# Designing a minibinder against a methionine sulfoxide reductase

A tryptophan flanked by tyrosines marks this site on peptide-methionine (S)-S-oxide reductase from core chlorophytes, an enzyme that repairs oxidized methionine.

The target's sequence: MQSLRSHTCRRTALSRSPKLQAMGLFGFNNVFSFFGKPEGCKLAAKEAPAGLKLATFAGGCFWGLELAYQRVPGVISTTVGYTGGSDPAPNYDSVCSGRTGHAEAVQCTYDPKECTYEQLLDTFFARVDPTTSNRQGNDWGTQYRSAIYFHDEEQRQAAAARMAILSDQLKAGAAPARWLGNRLVVELQPAGDYFIAEDYHQQYLSRGGRFGNAQSAAKGCKDPIRCYG

The starting binder, 82 residues long: SFLELLREYGPGISPEELRALRDIIERARRLAREGRLTEEGLRQLRSYMAFQARAFGVSDPESKRRLSEAKEEVVREIRAEQ

Predicted starting complex, target first:
Amino acid sequence: MQSLRSHTCRRTALSRSPKLQAMGLFGFNNVFSFFGKPEGCKLAAKEAPAGLKLATFAGGCFWGLELAYQRVPGVISTTVGYTGGSDPAPNYDSVCSGRTGHAEAVQCTYDPKECTYEQLLDTFFARVDPTTSNRQGNDWGTQYRSAIYFHDEEQRQAAAARMAILSDQLKAGAAPARWLGNRLVVELQPAGDYFIAEDYHQQYLSRGGRFGNAQSAAKGCKDPIRCYG
Amino acid sequence: SFLELLREYGPGISPEELRALRDIIERARRLAREGRLTEEGLRQLRSYMAFQARAFGVSDPESKRRLSEAKEEVVREIRAEQ
């Protein structure tokens, strides 16, 4: 049966959250075992599985940015994490302090046969205001800065070309009204170490968010995304 | 206390969610008394409390400040039990 795609983009039974819960990953043992674990946030692999590619973006609250990428056809998986700073052992508390230099980020694994990097840039600039320094909306702090972390030269060139076009549009008064500033302040940096955030951050909005009203991660969903209820 | 402020500032937090967080904090206290709470465990508790404060906190700066202070008080109490 087709869900109400035009209004809610409701997911069928393909959500990862119920399956992960059924497997006990968030049950009585896994959620409460972190007190005995010997390490913090895991360092992500530097390379994608064979045939796939990595892409990494920072642009404010990573909950909403992740959901946007979950909806892109050809994006196989996403994580939320911390990157772009110098602290070798970040966690959510330390990143929130602003002392680590890390940004909240999303790392995508995507199939280049189904999804181009340009489509990932479209998703980024459709959601992120690239003109606000160390801020997205009401989220203030260096952890909320916008950045593109490229994994190869092709990605760098594509991002730089897109940013040049958007910068020209800004100068010409043709930028989206939702952009608050008058110049691009998006960082363009090589991808470095990416620390996968705590499990309770992963796919946060598609699992229900704060209020238990899951926002659909169905591919192609165009529903508005709300990070805070 | 931290849990009382969460209930006050986060309308819609369920009794089950409050109970689960209380149980996590109490488990940390027990481990600390037994000399079994690791520094990584305490760091993970801090991050989970910060996550809950963000998820249930409001945009109001005073509420955010009070939640942060209450979090630090819980952490100080647990550390003192080690």

Binder helix 3 lies against that tryptophan, Trp63, and the target's Tyr92 and Tyr200, while helices 2 and 3 share a target loop carrying Phe34 and Phe35. Every structure and outcome here is a computed prediction, untested by experiment. Each design mutates the working design, the best binder so far, and is compared with it.

## Q44W

What happens when tryptophan replaces the glutamine at position 44, in helix 3?

Result: Predicted binding is reduced. Gln44 packs against the target's Phe34 and hydrogen-bonds to the backbone of its Glu39. Tryptophan reaches more of the target, including Lys37 and Tyr200, but gives up that bond, and binder Ser47 loses hold of target Tyr92. The bulky ring may disturb the helix's seating.

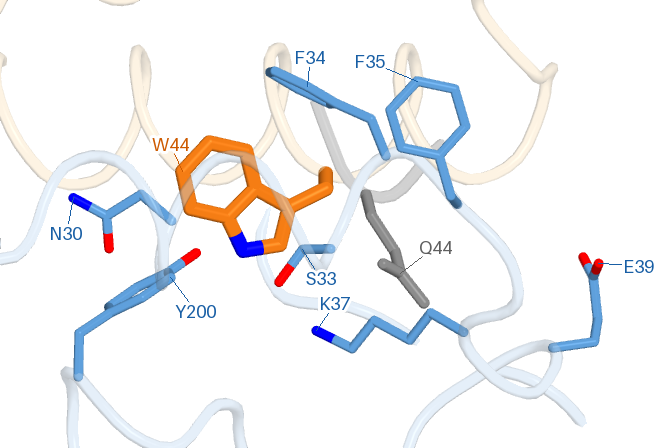
Q44W near target Phe34, Glu39 and Tyr200, with the old side chain gray, the new one orange and target residues blue. Each close-up shows one of several predicted models, with close polar atoms joined by dashes; the description keeps to bonds found in a majority of the models.

## Q44M and S47Q

Can helix 3 take methionine at 44 together with glutamine at 47?

Result: Computed binding goes down sharply, and no reliable complex emerges. Binder Ser47 normally hydrogen-bonds to target Asn91 and the backbones of Tyr92 and Asp93. A longer side chain may not fit there, though methionine also removes Gln44's hydrogen bond.

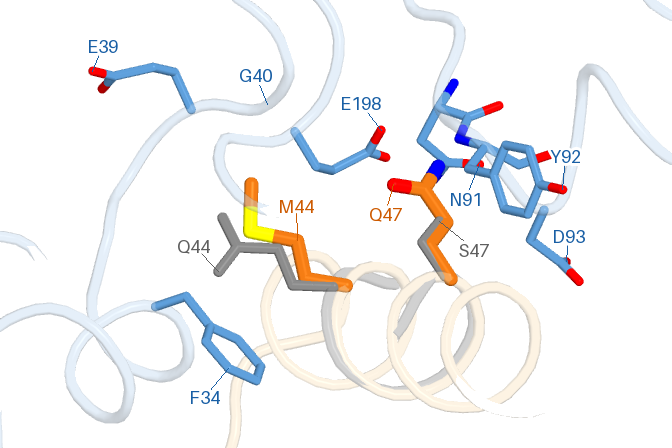
Q44M and S47Q laid onto the earlier pose, near target Phe34, Asn91 and Tyr92.

## F51N

How does asparagine fare in place of helix 3's phenylalanine at 51?

Result: This design is expected to be a far weaker binder, with no trustworthy placement. Binder Phe51 nestles among the target's Trp63, Tyr92, Tyr200, His201 and Tyr204. Small, polar asparagine probably leaves that aromatic pocket unfilled.

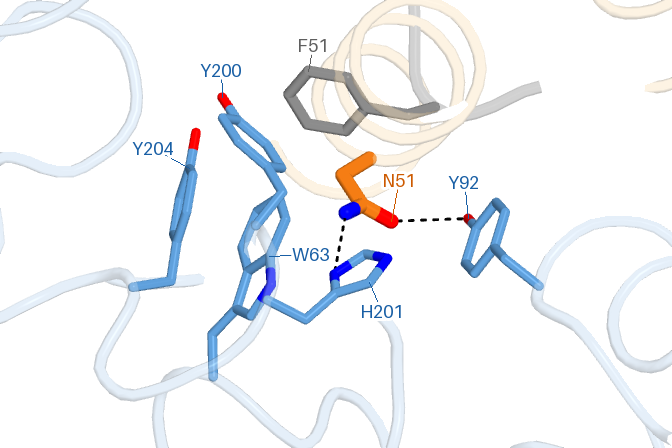
F51N among target Trp63, Tyr92, Tyr200, His201 and Tyr204.

## A28G, S47R and R54A

What follows from glycine in helix 2, plus arginine and alanine in helix 3?

Result: The design underperforms badly in silico, and its position becomes uncertain. Binder Ala28 loses the methyl that touches target Phe35, and little Ser47 becomes bulky. Removing binder Arg54 also sacrifices hydrogen bonds to target Tyr92 and Tyr228 and a salt bridge to Glu104. Any of these could be responsible.

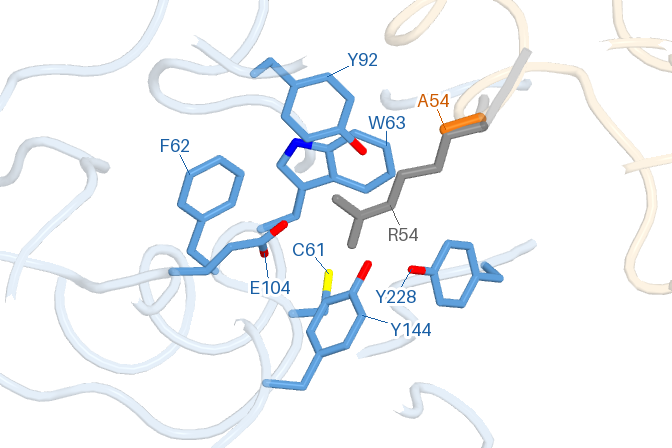
R54A laid onto the earlier pose, near target Trp63, Glu104 and Tyr228.

## A50V

Does it matter if alanine 50, in helix 3, grows into valine?

Result: Predicted binding is greatly improved. Alanine touches only target Tyr92, whereas valine also reaches Asp93 and Cys96, apparently filling spare room with its added methyl groups. A50V enters the working design.

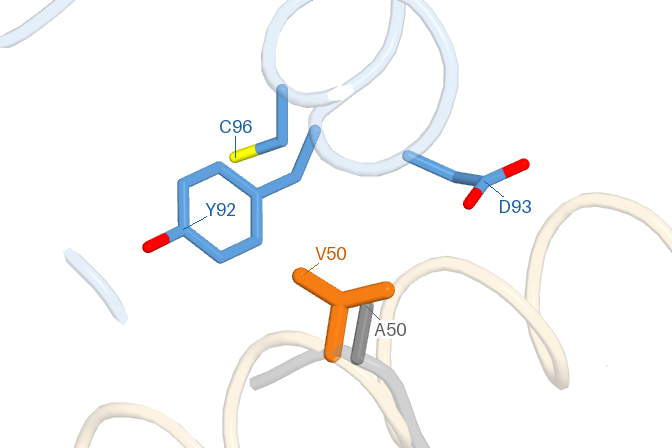
A50V beside target Tyr92, Asp93 and Cys96.

## Q44D, S59D and E81R

What do new charges in helix 3, the following loop and helix 4 bring?

Result: The combination is computed to be unfavorable. Binder Asp44 trades packing on target Phe34 for a hydrogen bond to Ser33, and binder Leu37 and Leu45 lose target Phe35. Binder Asp59 only grazes the target and Arg81 makes no lasting contact, so suspicion falls on position 44.

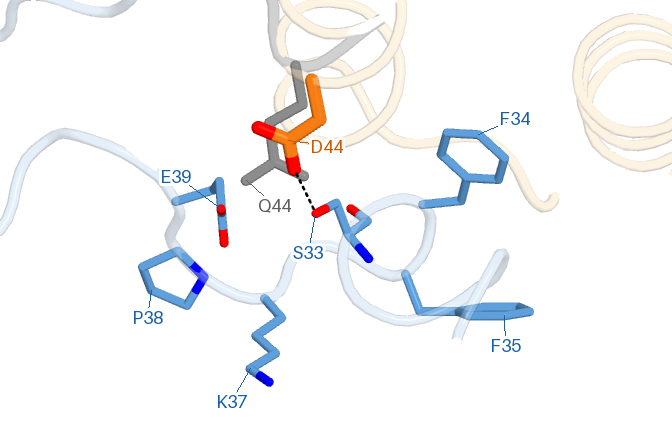
Q44D near target Ser33, Phe34 and Phe35.

## I24L and R54K

What about two conservative swaps, one each in helices 2 and 3?

Result: The pair outperforms the working design in silico. Binder Leu24 keeps isoleucine's contacts with target Val31 and Phe35. Lys54 still touches target Trp63 and hydrogen-bonds to Tyr228, but its salt bridge goes to Asp139 instead of Glu104. That pairing may suit the pocket better, although neither mutation is tested alone. Both are carried forward.

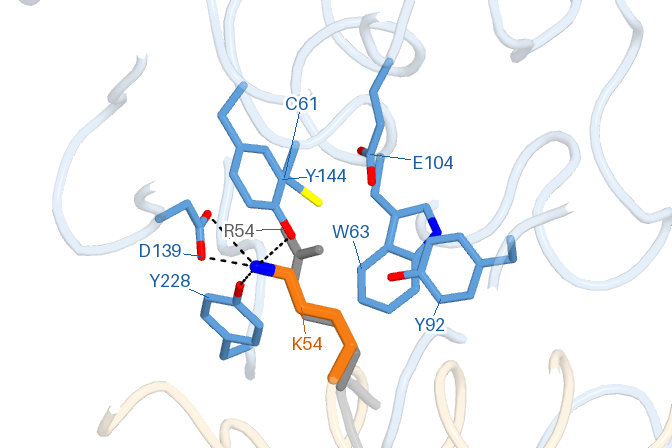
R54K near target Trp63, Glu104, Asp139 and Tyr228.

## Y48F and F56P

How does helix 3 respond to phenylalanine at 48 and proline at 56?

Result: Computed binding drops steeply, leaving no dependable pose. Binder Tyr48 lies against target Phe34 and Tyr200, among others, and binder Phe56 against target Arg210. The first mutation removes only a hydroxyl, so helix-breaking proline is the likelier cause.

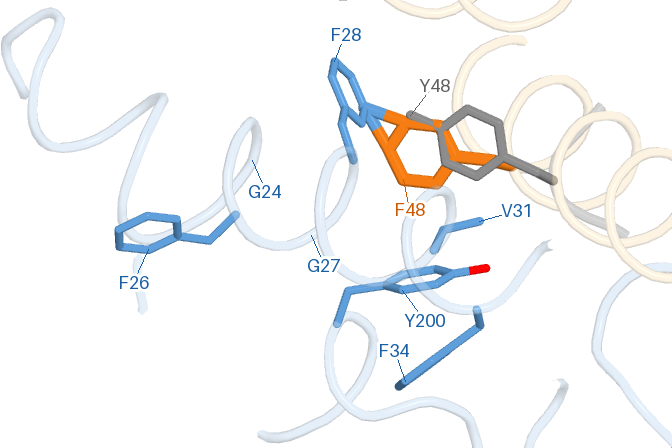
Y48F near target Phe28, Val31, Phe34 and Tyr200.

## R36E, G41M and F56H

What comes of reversing a loop charge while placing methionine and histidine in helix 3?

Result: This design is expected to be a stronger binder. Met41 packs against target Phe35, which glycine only brushed, and may also steady the helix. Binder His56 makes less contact with target Arg210 than phenylalanine did, Glu36 has no regular partner, and a few contacts with the target loop lapse. Methionine is a plausible but unproven source of the gain. All three mutations stay.

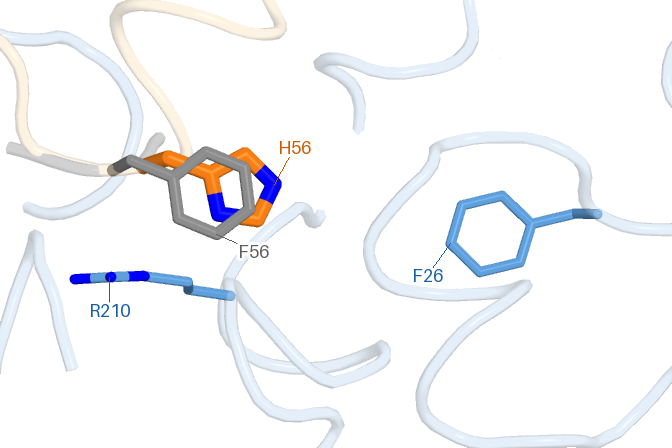
F56H near target Phe26 and Arg210.

## R27A, Q44L and S47M

Can nonpolar side chains stand in for three polar ones across helices 2 and 3?

Result: Predicted binding is severely reduced, and the binder cannot be placed with confidence. Its Arg27, Gln44 and Ser47 hydrogen-bond to the target backbone at Phe32, Glu39 and Tyr92, respectively. None of the new side chains can do so, and position 47 is again enlarged.

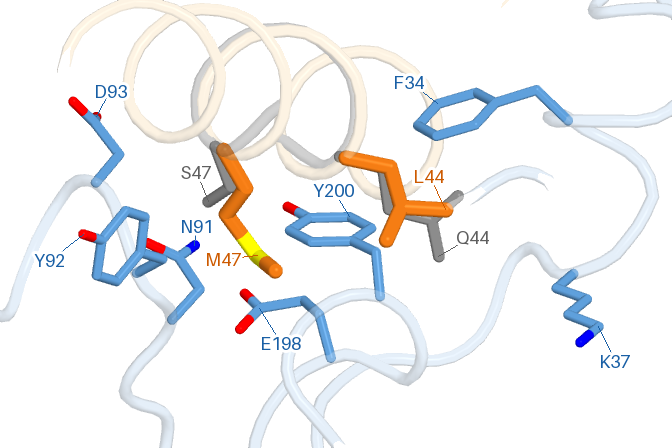
Q44L and S47M laid onto the earlier pose, near target Phe34, Asn91 and Tyr92.

## L31P and F51K

What is the effect of proline in helix 2 with lysine in helix 3?

Result: These mutations are computed to be highly unfavorable, yielding no credible complex. Proline may distort the helix where binder Leu31 meets target Phe35, while lysine would put a charge into the aromatic pocket around target Trp63.

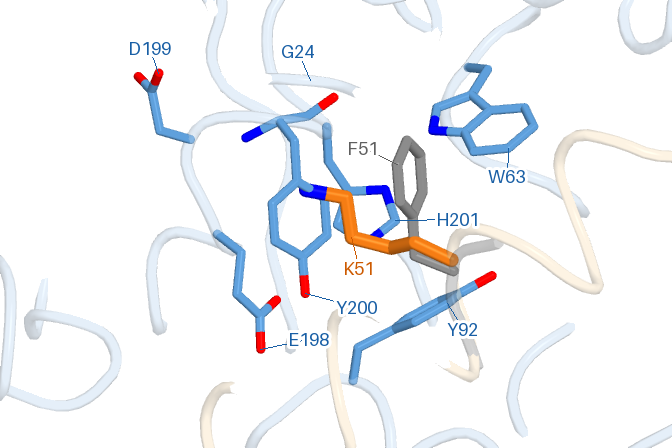
F51K laid onto the earlier pose, near target Trp63, Tyr92 and Tyr200.

## L45E and A55S

How do glutamate at 45 and serine at 55, both in helix 3, perform?

Result: The design underperforms by a wide margin in silico. Binder Ser55 gains a hydrogen bond to target Lys19, but Glu45 scarcely reaches target Phe35, where leucine packed, and binder Ala28 loses that ring too. A charge in this hydrophobic cluster probably costs more than the new bond returns.

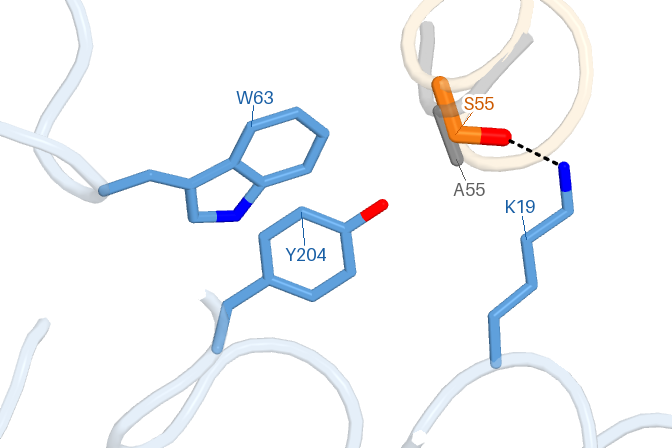
A55S near target Lys19, Trp63 and Tyr204.

## A20W and V50N

What changes with tryptophan in helix 2 and asparagine in helix 3?

Result: Computed binding falls substantially. Binder Trp20 adds contacts with target Phe26, Phe28 and Val31, and Asn50 hydrogen-bonds to target Asp93. However, binder Arg27 and Ser47 lose their bonds to target Phe32 and Asn91. Either the large ring shifts the loop or position 50 prefers a nonpolar group, and both may be true.

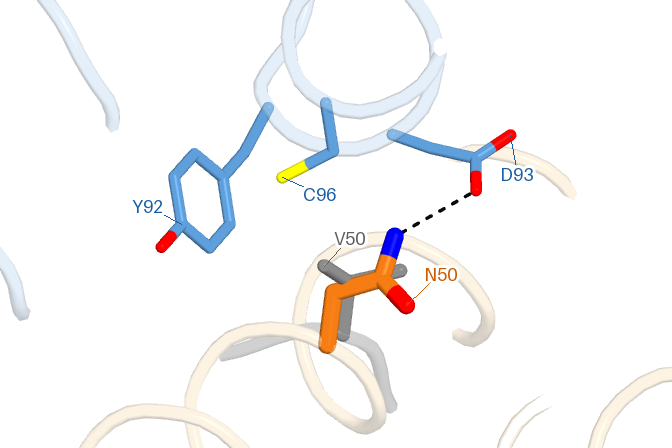
V50N beside target Tyr92, Asp93 and Cys96.

## K54P

Can proline take over from lysine 54 in helix 3?

Result: A much weaker binder is expected, with no convincing pose. Proline cannot reproduce lysine's salt bridge to target Asp139 or its hydrogen bonds to Tyr144 and Tyr228, and it probably bends the helix as well.

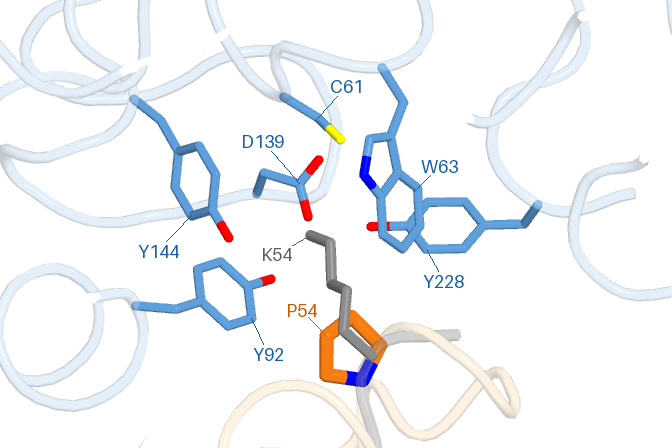
K54P laid onto the earlier pose, near target Asp139, Tyr144 and Tyr228.

## E40S, Q44K and Y48L

What happens when three successive turns of helix 3 change together?

Result: Predicted binding is essentially unchanged. Binder Ser40 hydrogen-bonds to target Glu39, while Lys44 keeps contact with target Phe34 and bonds to the loop's backbone at Phe35 and Lys37. Binder Leu48 preserves tyrosine's packing against target Met23, Phe34 and Tyr200. Gains and losses seem to balance, and the working design stays as it is.

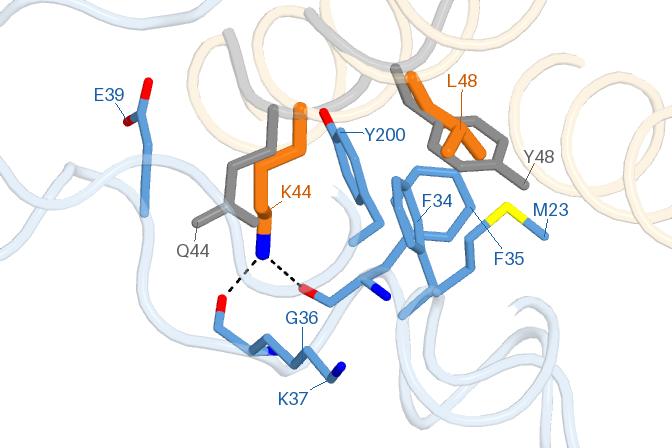
Q44K and Y48L near target Met23, Phe34, Phe35 and Tyr200.

## H56N

How does asparagine compare with histidine at 56 in helix 3?

Result: Computed binding holds about level. Both side chains only skim target Arg210, so little seems to be at stake. Histidine remains.

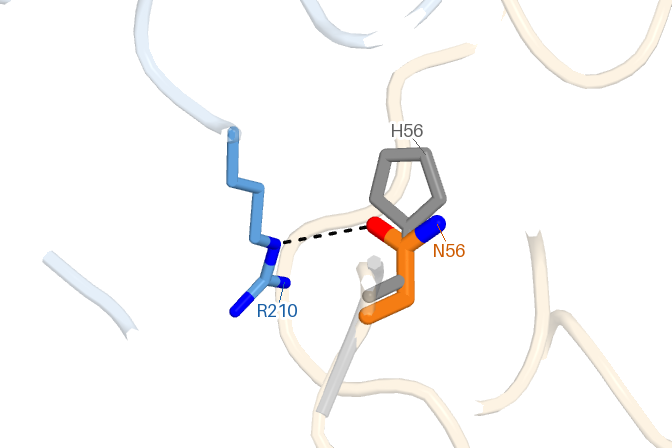
H56N beside target Arg210.

## The final design

The best design carries I24L, R36E, G41M, A50V, R54K and F56H. It has a confidently modelled interface and far outperforms the starting binder in silico.

Its sequence: SFLELLREYGPGISPEELRALRDLIERARRLAREGELTEEMLRQLRSYMVFQAKAHGVSDPESKRRLSEAKEEVVREIRAEQ

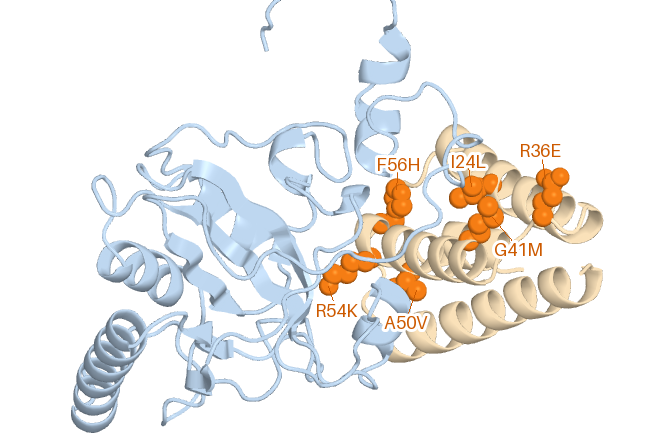
The final complex, with the target pale blue, the binder pale orange and side chains that differ from the start as orange spheres.

## What this target wants

The predictions favor a binder anchored by helix 3. Phe51 fills the aromatic pocket at target Trp63, and the small, nonpolar Val50 covers target Tyr92 and Cys96. Position 54 suits a positive side chain, with lysine reaching target Asp139. Position 47 appears to need a small hydrogen-bonding residue such as serine, although it never changes alone.

Around target Phe34 and Phe35, the predictions favor nonpolar side chains at binder positions 24, 28, 31, 41 and 45, with glutamine or lysine at 44 bonding to the loop's backbone. Position 48 can take tyrosine or leucine, and 56 histidine or asparagine.

They argue against proline in the contacting helices, polar replacements at 45 or 51, long side chains at 47, and added bulk that gains contacts at the expense of existing hydrogen bonds.